# Designing a nanobody against Arabidopsis SUMO2

The target was small ubiquitin-related modifier 2 (SUMO2) from Arabidopsis thaliana.

Target sequence: MSATPEEDKKPDQGAHINLKVKGQDGNEVFFRIKRSTQLKKLMNAYCDRQSVDFNSIAFLFDGRRLRAEQTPDELEMEDGDEIDAMLHQTGGGAKNGLKLFCF

Starting nanobody, numbered sequentially along the chain: QVQLQESGGGLVQPGGSLRLSCAASGFTFSFLQQSWVRQAPGEGREWVSTIDVDEEFEYYADSVKGRFTIARDNVKNTLYLLMDSLKSDDTAVYYCARRGSYGSGYVYWGQGTQVTVSS

All structures and binding effects described here were predicted by computation rather than measured.

## The binding loops and their surroundings

The first variant was Q33→Y/E55→D. Binder Q33, in CDR1, had no stable target contact, and E55, in CDR2, only grazed target H16. The result was a large predicted loss, so the starting nanobody remained the parent sequence. The complex could not be modelled reliably, leaving the cause unknown.

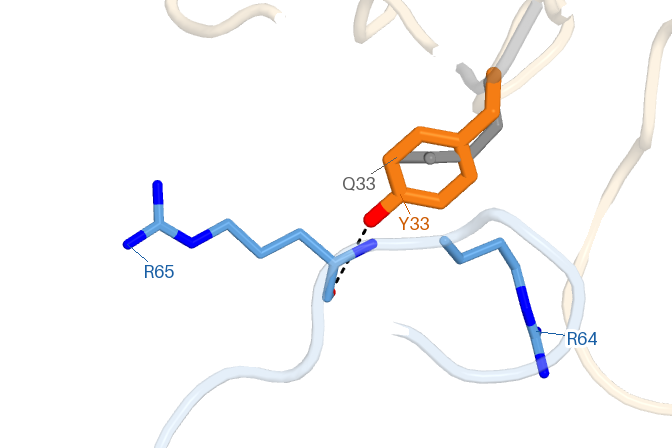
Q33→Y near target R64 and R65, with the old binder overlaid on the new pose (old side chain gray, new orange, target blue). Throughout, dashed lines are the polar contacts of just the one model drawn; the discussion ignores those that don't recur across predictions.

Q33→Y/R99→K paired the same CDR1 mutation with one in CDR3, where R99 formed a salt bridge with target D48. The modelled interaction got much weaker. Lysine preserved the positive charge, but without a dependable pose, the fate of the bridge was unclear.

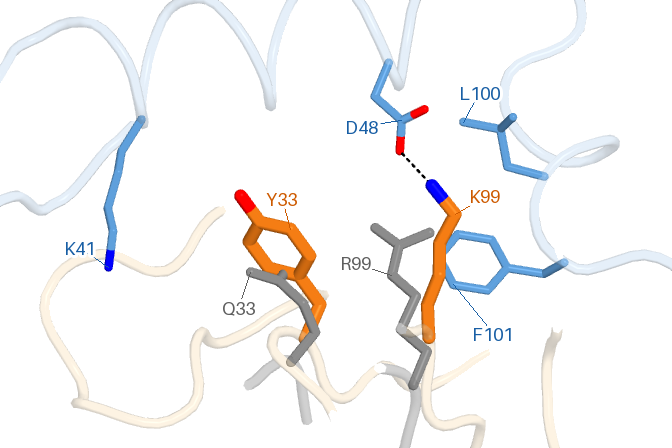
R99→K and Q33→Y, with target K41, D48, L100 and F101.

F31→G/S104→R altered binder residues in CDR1 and CDR3, neither in consistent contact with the target. It was predicted to weaken binding greatly and gave no trustworthy pose. Glycine may have loosened CDR1, although its effect was not isolated.

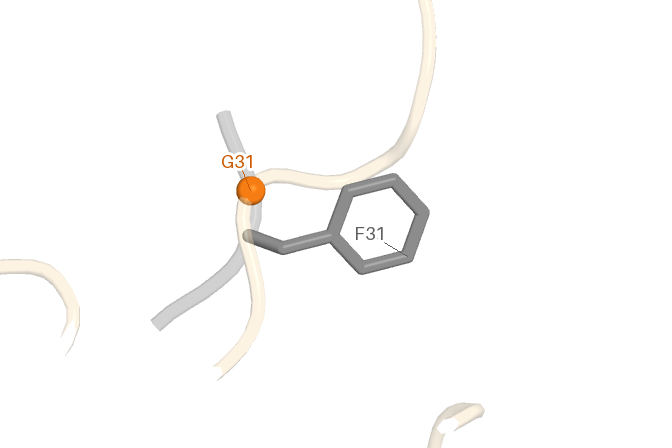
Binder F31→G, with no target residue close enough to draw.

In Q33→Y/E56→D/S101→Y, only E56 had been engaged, lying against target K34 and pairing with target K41. A large predicted loss followed. The pose was uncertain, so shortening the acid could not be blamed any more than adding the tyrosines.

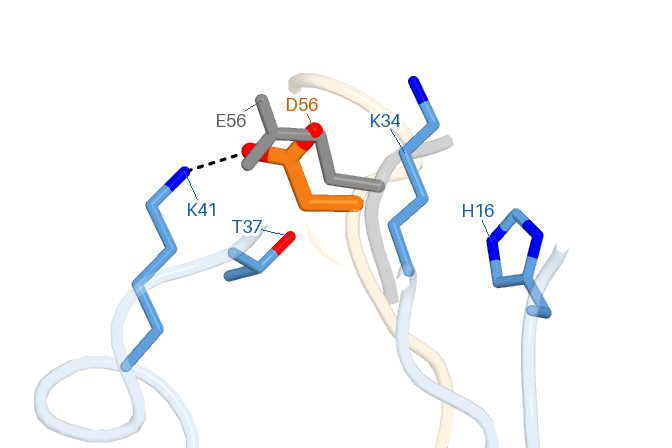
E56→D, with target H16, K34, T37 and K41.

R99→K/S104→R changed the CDR3 partner of target D48 and a noncontacting serine in the same loop. The modelled interaction weakened sharply, with no reliable structure to explain why.

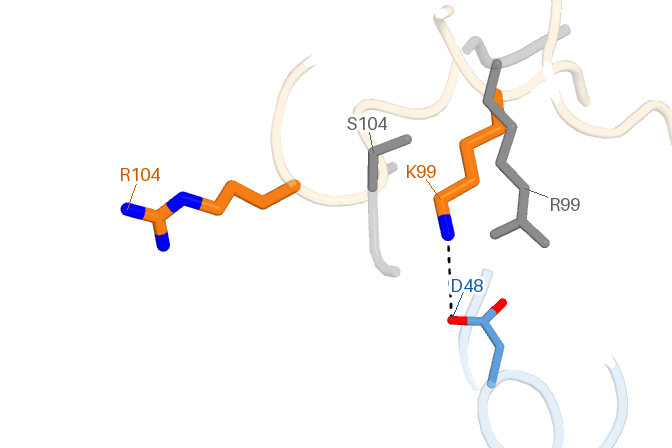
R99→K and S104→R, with target D48.

Y102→S/G103→R addressed the part of CDR3 facing the target helix. Y102 rested on target N44, A45 and D48, while the G103 backbone hydrogen-bonded to that same aspartate. The predicted loss was large. No convincing pose emerged, but removing an aromatic surface could have cost packing against the helix.

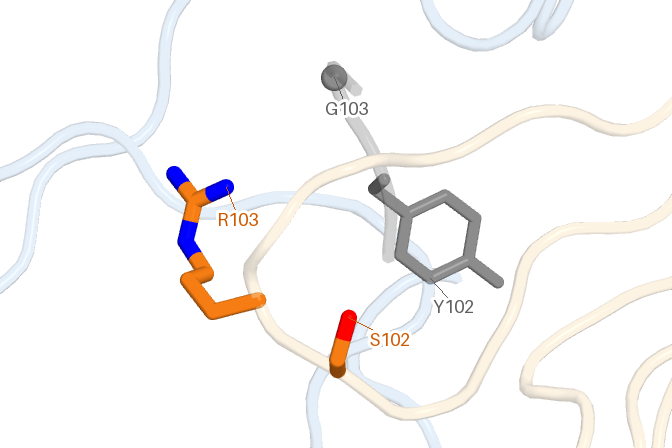
Y102→S and G103→R, with the old binder overlaid on the new pose and no target residue within drawing range.

E56→D/F57→A shortened neighbouring CDR2 side chains. E56 contacted target K34 and K41, and F57 nestled among target F31, I33, K41 and A45. Binding was predicted to weaken greatly. Although the pose was unresolved, alanine was probably too small to cover this largely hydrophobic patch.

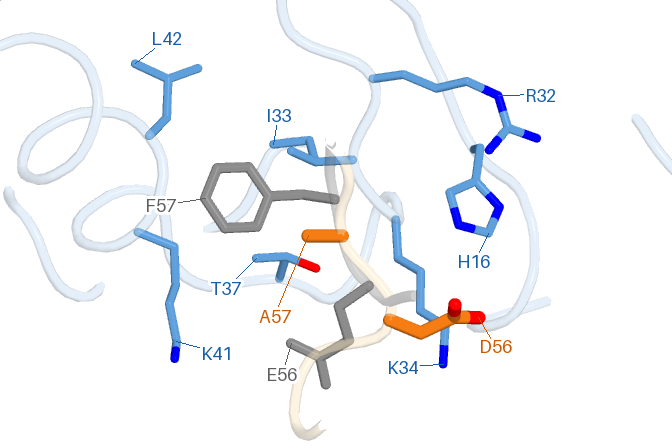
F57→A and E56→D, with target H16, R32, I33, K34, T37, K41 and L42.

Q33→Y/E56→D/S104→R shortened the acid beside target K34 and K41 while enlarging two noncontacting residues. The modelled interaction became far weaker, and the binder's placement was too uncertain to suggest a cause.

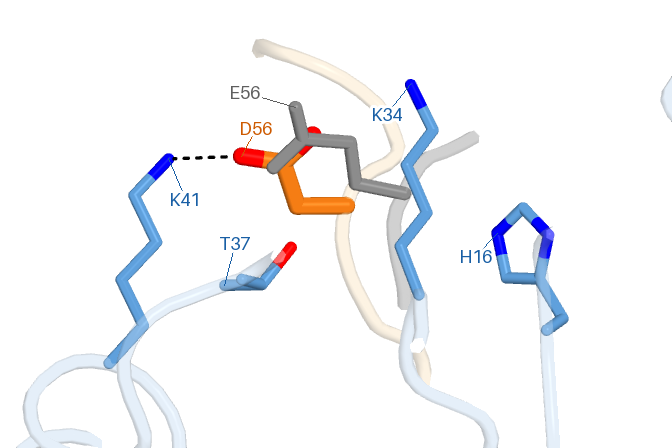
E56→D, with target H16, K34, T37 and K41.

## CDR2 between the target's strand and helix

V53→S/E55→D changed V53, which had no lasting target contact, and E55, which brushed target H16. This brought a predicted gain, and the variant became the parent sequence. Neither new residue held a steady contact, and binder Y102 lost its packing against target A45, so the contacts did not explain the gain.

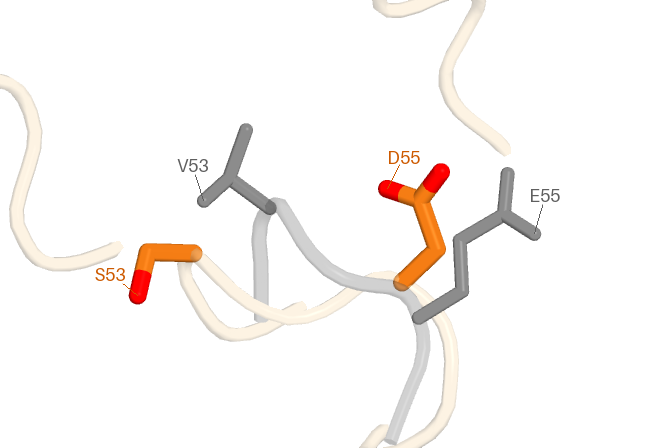
E55→D and V53→S, with no target residue near enough to show.

Next came Q34→D/E56→D/Y102→S. In the new parent sequence, Q34 lacked a stable contact, E56 lay against target H16 and K34, and Y102 skimmed target N44. The mutations were predicted to weaken binding. D56 kept its neighbours and added a backbone hydrogen bond to target H16, while S102 was disengaged. Binder D55 paired with target K41, and binder W47 and R99 reached target F103. However, W47 left target V29 and R99 lost its bridge to target D48, which may have outweighed the additions.

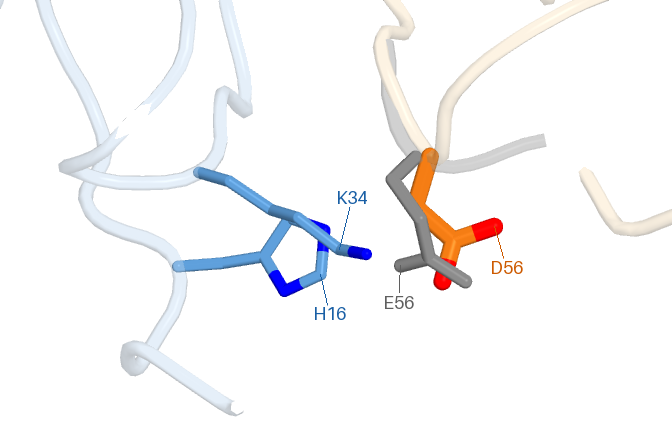
E56→D, with target H16 and K34.

E56→D/Y106→F shortened the acid beside target H16 and K34 and removed the hydroxyl from a noncontacting CDR3 tyrosine. The outcome was a large predicted loss. D56 formed a salt bridge with target K34, F106 grazed target R49, and binder W47 again left target V29. These modest shifts did not readily account for so large an effect.

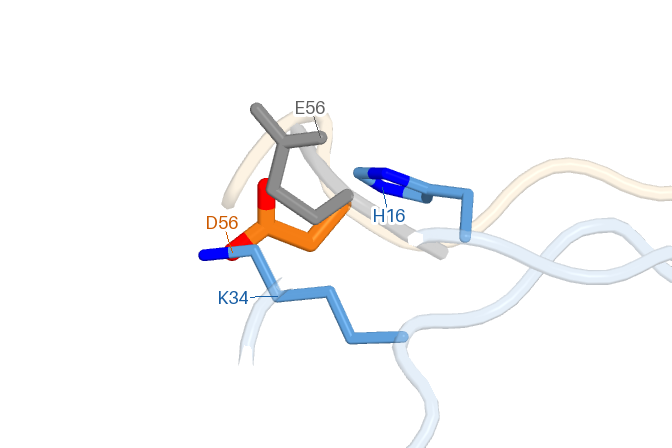
E56→D beside target H16 and K34.

Q33→Y/E56→D/F57→M involved Q33, now brushing target D48; E56, against target H16 and K34; and F57, among target F31, I33, K41, L42 and A45. The modelled interaction got stronger, and all three mutations entered the parent sequence. D56 bridged both target K34 and K41, touched T37, and made a hydrogen bond from its own backbone to that of K34. M57 kept the ring's partners except A45, while Y33 had no stable contact.

Flexible methionine may have let the shorter acid settle between the lysines, although no mutation was isolated. Both Q33→Y and E56→D had previously appeared only in predicted losses, a reminder that a combination's outcome need not apply to each member.

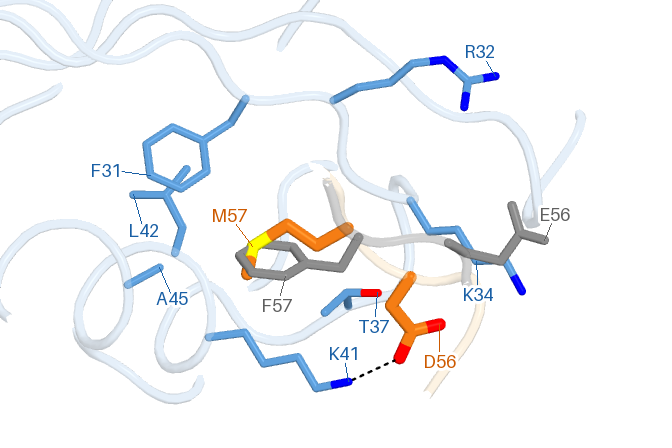
F57→M and E56→D, with target F31, R32, K34, T37, K41, L42 and A45.

## CDR3 and CDR2 along the helix

R99→K/V107→Q replaced the arginine paired with target D48 and a CDR3 valine with no regular contact. A slight predicted gain made this the parent sequence. K99 retained the salt bridge and Q107 remained unengaged, so the contacts offered no clear reason.

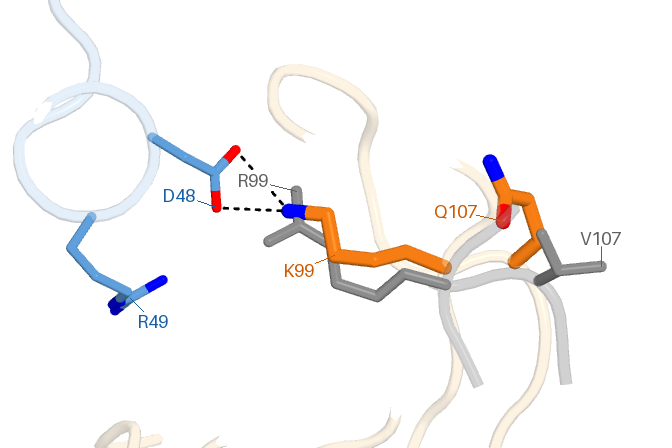
R99→K and V107→Q, with target D48 and R49.

M57→L/G103→R changed the methionine against target F31, I33, K41 and L42, and the glycine bonded to target D48. Predicted binding was essentially unchanged, and the parent sequence was retained. L57 kept the same partners, and R103 preserved the backbone bond while adding a hydrogen bond to the backbone of target V52. Binder Y33 reached target A45 and binder E58 paired with target K10, but W47 and Y102 lost their packing against target V29 and D48, respectively. These changes may have cancelled out.

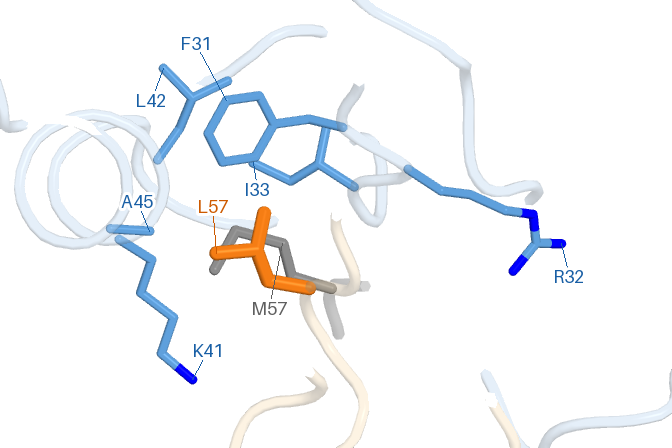
M57→L, with target F31, R32, I33, K41, L42 and A45.

M57→K/Y102→H replaced the same methionine and the tyrosine resting on target N44 and D48. The modelled interaction got much weaker, and no reliable pose was found. A positive charge was plausibly unwelcome in a hydrophobic patch beside target K41, though histidine may also have contributed.

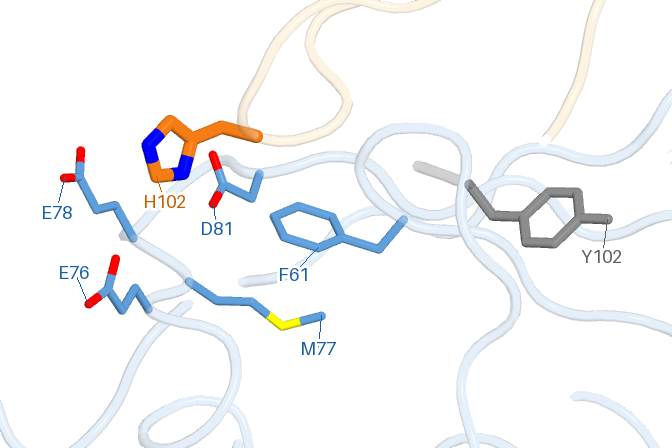
Y102→H near target F61, E76, M77, E78 and D81, with the old binder overlaid on the new pose.

D54→R/E58→Y exchanged two CDR2 acids. D54 paired with target K41, while E58 held target R32 through a salt bridge and a hydrogen bond between backbones. A large predicted loss resulted. Y58 kept the backbone bond and lay against target H16 and R32, but both salt bridges vanished and R54 placed a positive charge near target K41. Binder Y102 and G103 also released the helix. Lost charge pairing and CDR3 contacts probably outweighed the new packing, which included binder M57 on target A45 and binder Y60 on target R32.

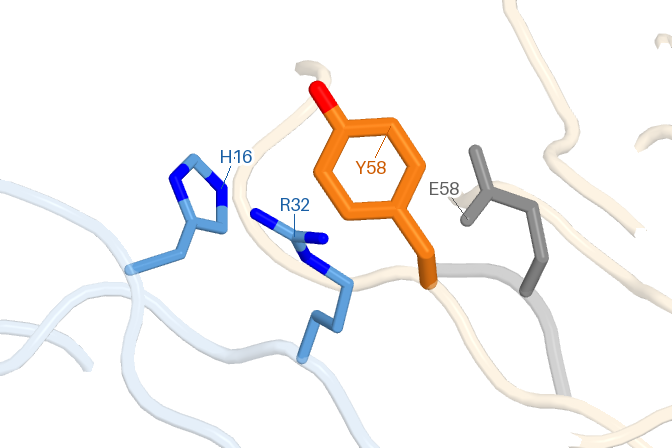
E58→Y, with target H16 and R32.

D56→W/Y102→K replaced the acid bridging target K34 and K41 and the ring against target N44 and D48. It was predicted to weaken binding greatly. W56 kept the backbone bond to target K34 and touched K34 and T37, but could form no salt bridges. K102 found no steady partner and G103 lost its bond to target D48, although M57 reached target A45. Weaker anchoring of both loops was a likely cause.

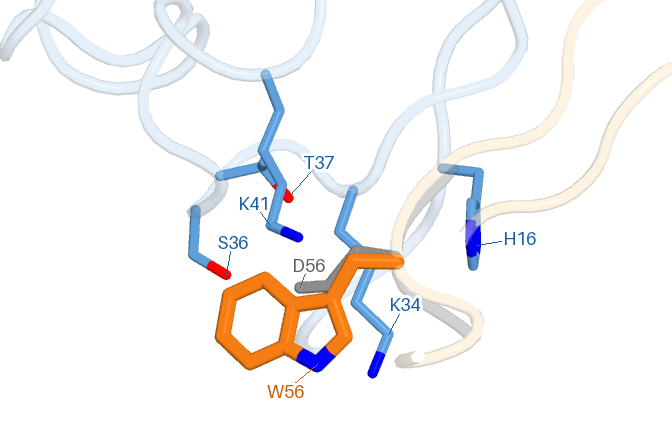
D56→W, with target H16, K34, S36, T37 and K41.

## The whole interface

The best design carried Q33→Y/V53→S/E55→D/E56→D/F57→M/R99→K/V107→Q. It showed a large predicted gain over the start, with a confidently modelled interface.

Final sequence: QVQLQESGGGLVQPGGSLRLSCAASGFTFSFLYQSWVRQAPGEGREWVSTIDSDDDMEYYADSVKGRFTIARDNVKNTLYLLMDSLKSDDTAVYYCARKGSYGSGYQYWGQGTQVTVSS

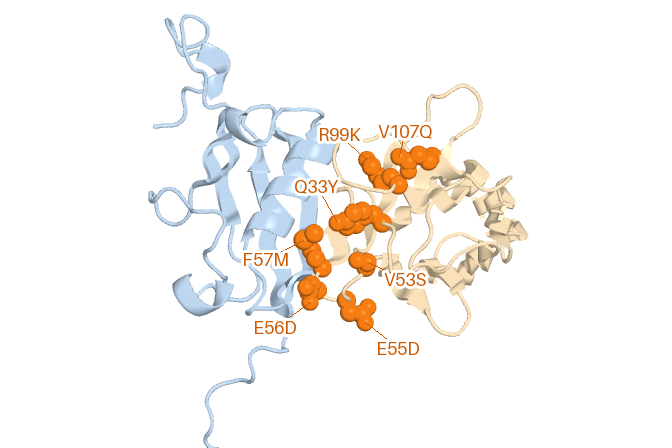
The final complex, with the target pale blue, the binder pale orange and the mutated side chains as orange spheres.

The predictions favored an acidic CDR2, with binder D52, D54 and D56 around target K41, D56 also reaching target K34, and E58 paired with target R32. Beside these charges, binder position 57 suited a sizeable hydrophobic side chain, such as methionine or leucine, against target F31, I33 and L42.

The backbones of binder residues 56, 58 and 60 paired with the target strand at K34, R32 and F30. Binder W47 and Y59, never varied, supplied aromatic packing around target V29 and R49. On the helix, the favored arrangement was a positive residue at binder position 99 and the backbone of 103 holding target D48, with Y102 covering target N44 and D48.

Although the evidence came from combined mutations, the predictions argued against alanine or lysine at binder position 57, removing the negative charge at 54, 56 or 58, and replacing Y102 with serine, histidine or lysine.